Engineer: A lone glutamate sits among lysines and isoleucines at this site on the HNH/endonuclease VII fold putative polymorphic toxin from Pseudomonas rhodesiae. The binder is an antibody Fv.

The target sequence is: MSGYPARNGAFKRAKLIGNVPRQQHPSKSYKVKIKDQDQYTEGRVYVFELNERKIEIHEHSLGHKKGNLGPHFNTEISIKDKKIPLKNNTDNHSYFKR

The starting design is: VH: QVQLVQSGAEVKKPGESVKVSCKASGYNFINYSTHWVRQAPGQGLEWMGWIFALVGYTQYNEKFKGRVTITADKSTSTAYMELSSLRSEDTAVYYCARLNEDGSYWGQGTTVTVSS VL: DIQMTQSPSSLSASVGDRVTITCKASQNINNKLAWYQQKPGKAPKLLISSASTLQSGVPSRFSGSGSGTDFTLTISSLQPEDFATYFCQQDYSLEHTFGQGTKVEIK

Here is the predicted structure of the unmutated complex.
Amino acid sequence: MSGYPARNGAFKRAKLIGNVPRQQHPSKSYKVKIKDQDQYTEGRVYVFELNERKIEIHEHSLGHKKGNLGPHFNTEISIKDKKIPLKNNTDNHSYFKR
Amino acid sequence: QVQLVQSGAEVKKPGESVKVSCKASGYNFINYSTHWVRQAPGQGLEWMGWIFALVGYTQYNEKFKGRVTITADKSTSTAYMELSSLRSEDTAVYYCARLNEDGSYWGQGTTVTVSS
Amino acid sequence: DIQMTQSPSSLSASVGDRVTITCKASQNINNKLAWYQQKPGKAPKLLISSASTLQSGVPSRFSGSGSGTDFTLTISSLQPEDFATYFCQQDYSLEHTFGQGTKVEIK
């Protein structure tokens, strides 16, 4: 039974969700503080500006105690600054083992 | 290189539906919105809606909401527009288009004639 | 939604004339305004994007100006091949509204 991939493999999936080319570098990236219940953990955001869409990949490298989530990336897609929903059965979480 | 090829002309009766296809080639279809625009004889351009095929997200002109359905098949790079409950005033040329700041690309148009 | 109003609805002009077509948006659309040319029996062709950016292959006699709500397309010296209908179009919102068009007749 296969487990979660390494971080690089999960990041590749996070990019595929947004159809970000494999060799595309973020236009910017920055650290963020993520509120998890009553504590903060460090996360990171990678931004891709591609044609009419913006893709944000949010890294939660320590996971999230709320919801009992392991380390993962979240992929968000926006058009004209409006977040657009993924299809119903698409999980925007790309989990990895550290 | 970028090319949009539409299905052929249709003749319909009032109350029927029409579904027009638009096959894209020469670019990565799911990275761009595909628009549908119609033009009645002697009239201006009327934007009907668009689809962003990557996630199937649609926007419609409120005038047509409830009668128009725009879909896409990612595996064939094809967008579809279906207009239901046709009326004589729906007689028009229907275009699919990719509309961007760096260029526009239009299908050849599909004539739909609605007559009793 | 955003309404786009063009004027005039039609005009007649001679070769060599300076032609001006205006487009008004019902609300501020910044510079998110495009101009299209359509000849009879043909699909529209993009001339100008972002209010003033001339597209590749479009003659320099075409120019666009304006921002906010008031926009202008100018043809500095009208040519016989410029007989067409011209449309403005906003892409500021998720709905992409066209103006009603301006028919230019060469006379």

How do they meet?

Analyst: All structures and outcomes here are computed, and none is measured. Numbering is sequential along each chain; binder residues are marked heavy or light, and the rest are the target's. Heavy S33 hydrogen-bonds to that glutamate, E52. Heavy F52 and Y57 lie against a patch including I79, I84 and P85, while light CDR3 meets K80 and K82.

Engineer: Call the best design so far the template. Would heavy I to W at position 30, with Y to M at 32, be a predicted gain or loss for binding?

Analyst: A loss. Heavy I30 rests on N19 and heavy Y32 on N51, but the candidate has no reliable pose, so neither swap can be singled out.

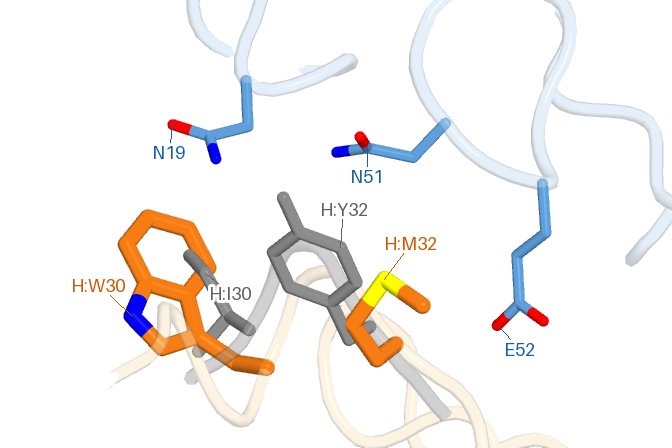
Heavy I to W at 30 and Y to M at 32 near target N19, N51 and E52, with old side chains gray, new ones orange and target residues blue. Dashes in these pictures mark polar contacts in a single prediction; only those that persist from model to model count as bonds in the text.

Engineer: Do four heavy swaps improve predicted affinity: L to I at position 54, G to Y at 56, Y to D at 57 and N to Y at 100?

Analyst: No, it is poorer. In the template, heavy L54 covers G18 and N19, and heavy Y57 covers I84 and P85 while hydrogen-bonding to K82. The other two only graze the target. Aspartate may suit that nonpolar surface badly, but the new pose is uncertain.

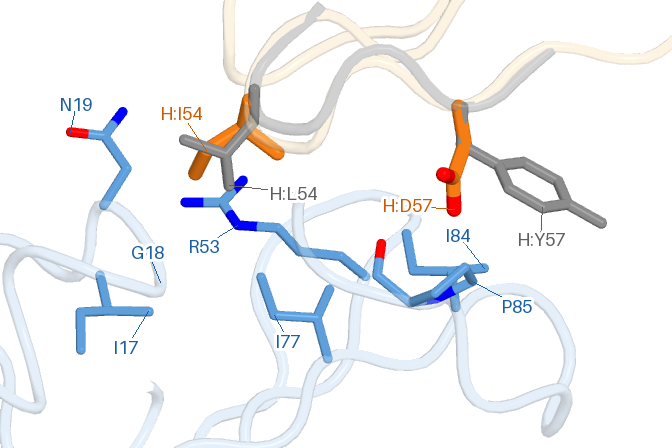
Heavy Y to D at 57 and L to I at 54, overlaid on the earlier pose, near target G18, N19, I84 and P85.

Engineer: Is modelled binding diminished by heavy N to K at position 100 with light L to W at 94?

Analyst: Yes, diminished. Heavy N100 brushes E52, and light L94 leans on K80 and K82. Lysine might seem a natural partner for E52, but no dependable pose emerges to explain the result.

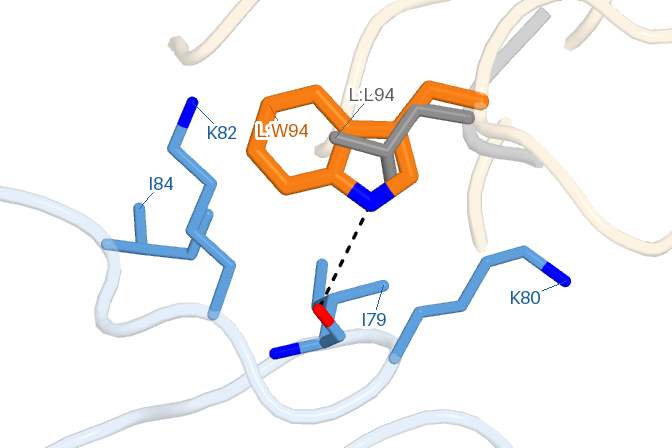
Light L to W at 94 beside target I79, K80, K82 and I84.

Engineer: Up, down or flat: where does heavy F to G at position 52 send predicted binding?

Analyst: Down. The ring sits against R53, I79 and I84, and without it the pose is unresolved. Glycine probably leaves a gap in the nonpolar contact.

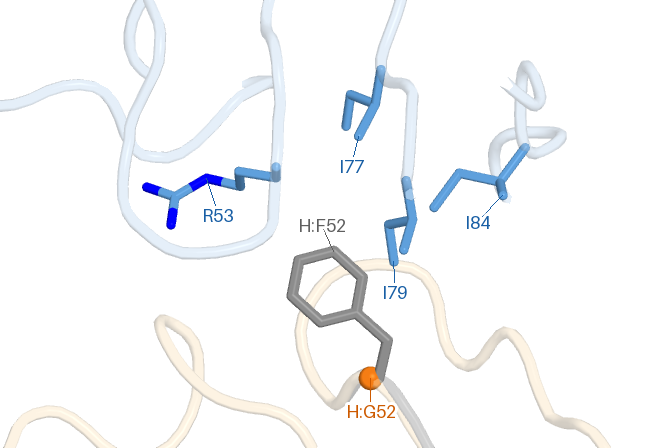
Heavy F to G at 52, overlaid on the earlier pose, with target R53, I77, I79 and I84.

Engineer: Is heavy Y to M at position 57, with light S to Q at 93, an expected gain or loss?

Analyst: A loss, with no trustworthy pose. Light S93 only skims K80, so I suspect the removal of the tyrosine from I84, P85 and K82, though the pairing leaves that open.

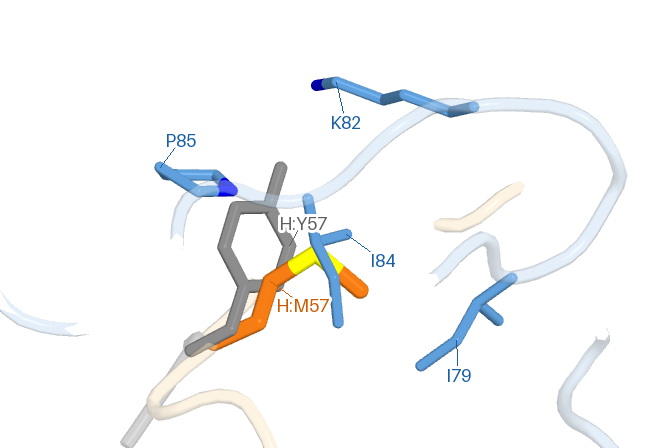
Heavy Y to M at 57, overlaid on the earlier pose, near target K82, I84 and P85.

Engineer: Does heavy S to T at position 33 give better predicted affinity?

Analyst: Yes, far better, and this becomes the template. Threonine keeps serine's backbone and side-chain hydrogen bonds to E52 and also presses against it. Light L94 picks up I79 too. The added methyl probably tightens the fit while preserving the hydroxyl.

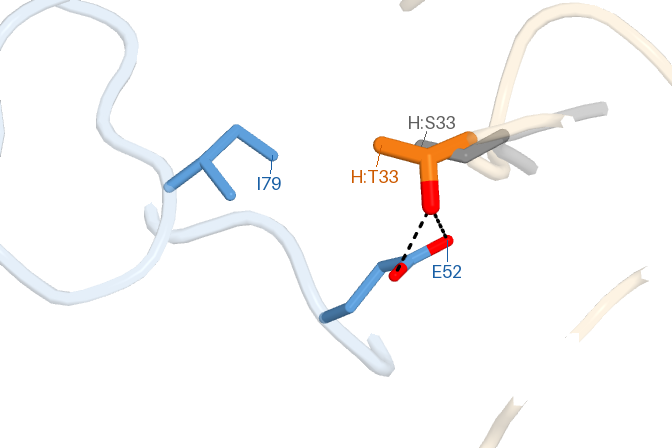
Heavy S to T at 33 with target E52 and I79.

Engineer: Does heavy Y to I at position 57 diminish computed binding?

Analyst: Yes, greatly. The tyrosine lies on I84 and P85 in this template, while isoleucine yields no settled pose. Being hydrophobic is apparently insufficient; a broad, flat ring may matter.

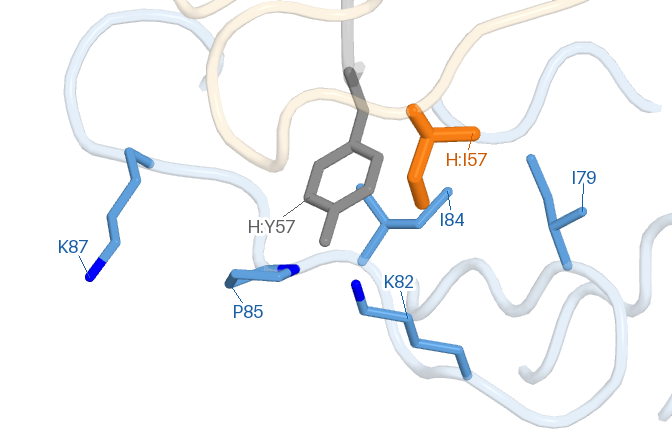
Heavy Y to I at 57 near target K82, I84 and P85.

Engineer: Which way does predicted binding go with heavy T to S at position 33, F to Y at 52 and D to Y at 102, plus light L to F at 94?

Analyst: Down. Heavy S33 keeps its hydrogen bonds but loses the snug contact with E52. Heavy Y52 gains a hydrogen bond to R53 and trades I77 for I84, light F94 adds I84, and heavy Y102 finds no steady partner. Undoing the helpful threonine is a plausible cause.

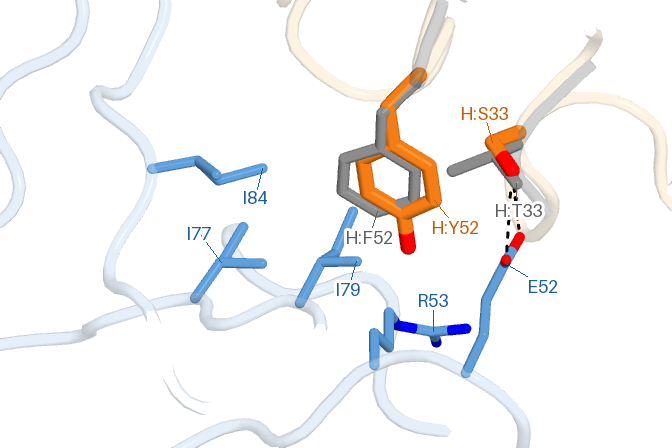
Heavy F to Y at 52 and T to S at 33 among target E52, R53, I77, I79 and I84.

Engineer: Would heavy Y to F at position 32, with light L to F at 94, be a modelled gain or loss?

Analyst: A gain, and both carry forward. Heavy F32 stays against N51 without tyrosine's hydrogen bond. Light F94 touches I79, K80 and K82, just as leucine does. The contacts don't explain the improvement.

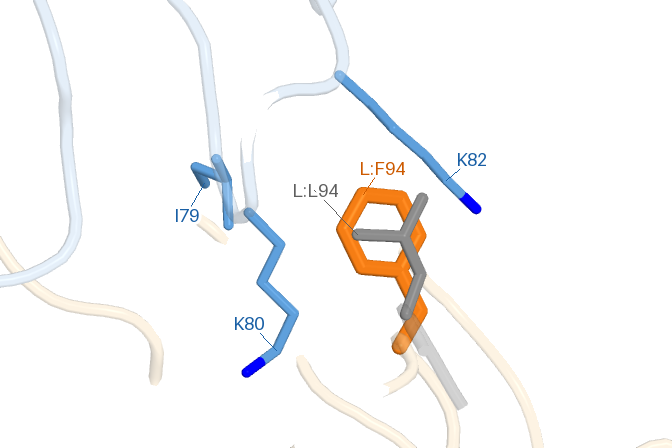
Light L to F at 94 against target I79, K80 and K82.

Engineer: Does heavy D to Y at position 102 alone improve expected affinity?

Analyst: No, it is about equal, so the template stays. Tyrosine reaches N51, where aspartate has no stable contact. However, heavy N100 moves its hydrogen bond from E52 to N51, and heavy W50 leaves I79. These changes may cancel.

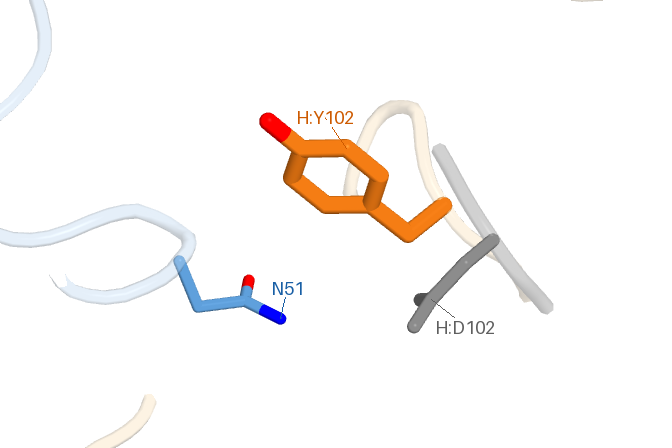
Heavy D to Y at 102 beside target N51.

Engineer: Is predicted binding diminished if that same swap joins heavy I to V at position 30, G to D at 56 and S to A at 104?

Analyst: No, it is enhanced, and all four enter the template. Heavy D56 forms a salt bridge with K87, where glycine has no steady contact. Heavy Y102 again meets N51, and heavy T33 now touches I79. Heavy position 30 still only grazes N19, and 104 still has no partner. The charge pair is an appealing explanation, but it isn't isolated.

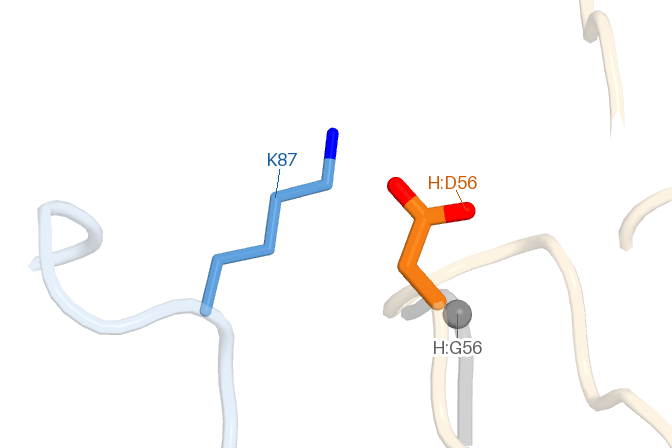
Heavy G to D at 56 with target K87.

Engineer: Up, down or flat for heavy Y to A at position 57, as computed?

Analyst: Sharply down. Alanine gives up P85 and scarcely reaches I84, and heavy D56 loses its salt bridge to K87. The ring may both cover the patch and hold its neighbour in place.

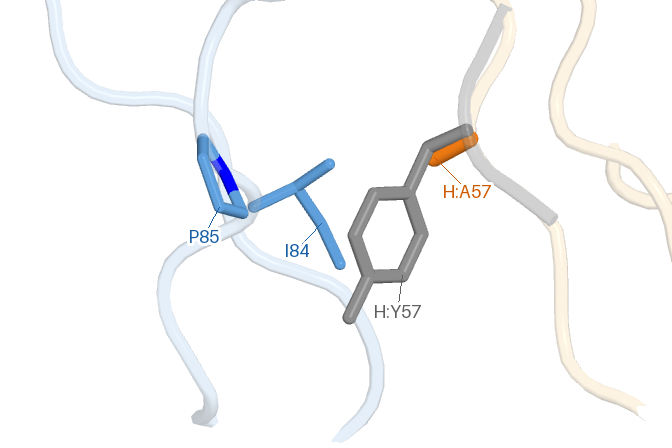
Heavy Y to A at 57 with target I84 and P85.

Engineer: Is heavy T to A at position 33, with light H to Y at 96, a predicted gain or loss?

Analyst: A large loss. Heavy A33 retains only the backbone bond to E52, losing the side-chain bond and the packing on E52 and I79. Light Y96 still touches K80 but lacks histidine's hydrogen bond to it. Either missing bond could contribute.

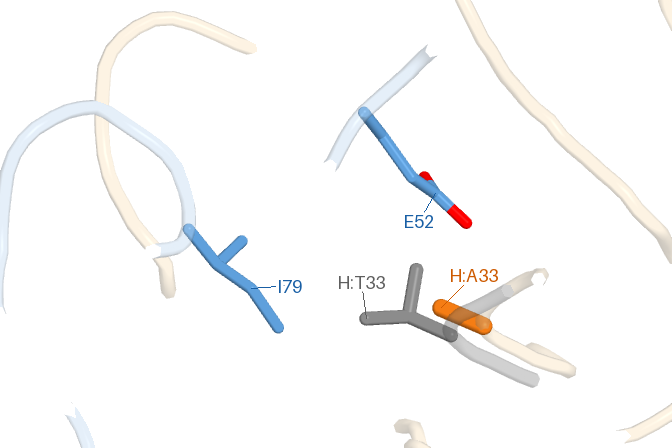
Heavy T to A at 33 near target E52 and I79.

Engineer: Do heavy T to V at position 33 and Y to N at 102 give better modelled affinity?

Analyst: No, poorer. Valine mimics threonine's shape and keeps the backbone bond and packing at E52, but loses the side-chain bond and I79. Heavy N102 hardly reaches N51. Despite that second swap, the series suggests heavy position 33 needs both hydroxyl and methyl.

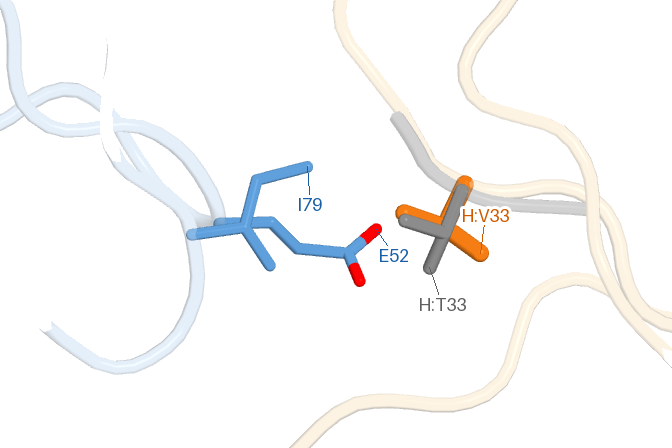
Heavy T to V at 33 near target E52 and I79.

Engineer: Is expected binding diminished by heavy F to W at position 32 with light F to W at 94?

Analyst: No, it is enhanced, and both are kept. Heavy W32 extends from N51 to E52. Light W94 adds K83 and I84 to its contacts and hydrogen-bonds to the I79 backbone, which phenylalanine's ring cannot do. Heavy Y102 and light S93 also gain hydrogen bonds, though heavy N100 loses one. Broader coverage may explain the gain. Light W94 also appears in the earlier losing pair, so its partner swap or the template probably matters.

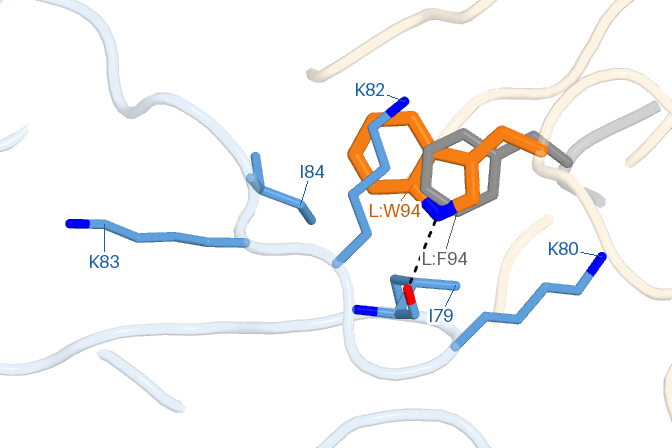
Light F to W at 94 among target I79, K80, K82, K83 and I84.

Engineer: Where does predicted binding go with heavy F to H at position 52 and light D to W at 91?

Analyst: Far down. Of R53, I77, I79 and I84, the smaller, more polar heavy H52 retains only I79. Light W91 forfeits aspartate's salt bridge to K80. The pose shifts, and heavy N31 lets go of N19 and R53. Both swaps may contribute.

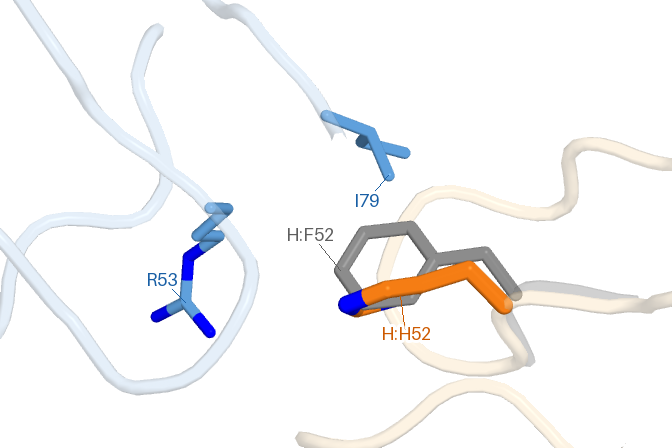
Heavy F to H at 52, with the old binder overlaid on the new pose, near target R53 and I79.

Engineer: Which design is best overall?

Analyst: The candidate with both new tryptophans, predicted to bind far better than the start and with a confident interface. It carries heavy V30, W32, T33, D56, Y102 and A104, plus light W94.

Its sequence is: VH: QVQLVQSGAEVKKPGESVKVSCKASGYNFVNWTTHWVRQAPGQGLEWMGWIFALVDYTQYNEKFKGRVTITADKSTSTAYMELSSLRSEDTAVYYCARLNEYGAYWGQGTTVTVSS VL: DIQMTQSPSSLSASVGDRVTITCKASQNINNKLAWYQQKPGKAPKLLISSASTLQSGVPSRFSGSGSGTDFTLTISSLQPEDFATYFCQQDYSWEHTFGQGTKVEIK

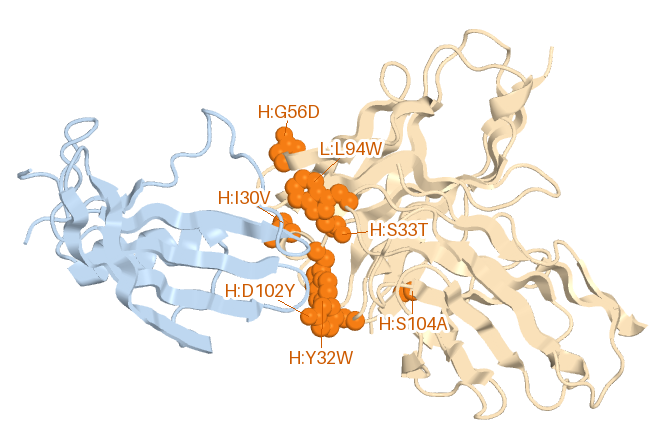
The final complex, target pale blue and binder pale orange, with side chains that differ from the start as orange spheres.

Engineer: What does this target want from a binder?

Analyst: The predictions most clearly favor threonine at heavy 33, bonding to and packing against E52. They also favor aromatic rings on the nonpolar patch: heavy F52 against I77, I79 and I84, and heavy Y57 over I84 and P85. Tryptophans at heavy 32 and light 94 are favored as a pair, covering N51 and E52 on one side and the loop after I79 on the other.

Polar partners complete the modelled interface: light D91 and H96 for K80, and heavy N31 for N19. Heavy D56 is less certain, since its salt bridge is not among the final contacts. The predictions argue against removing the rings at heavy 52 or 57 or stripping either group from heavy T33 and, more tentatively, against replacing K80's polar partners with bulky aromatics.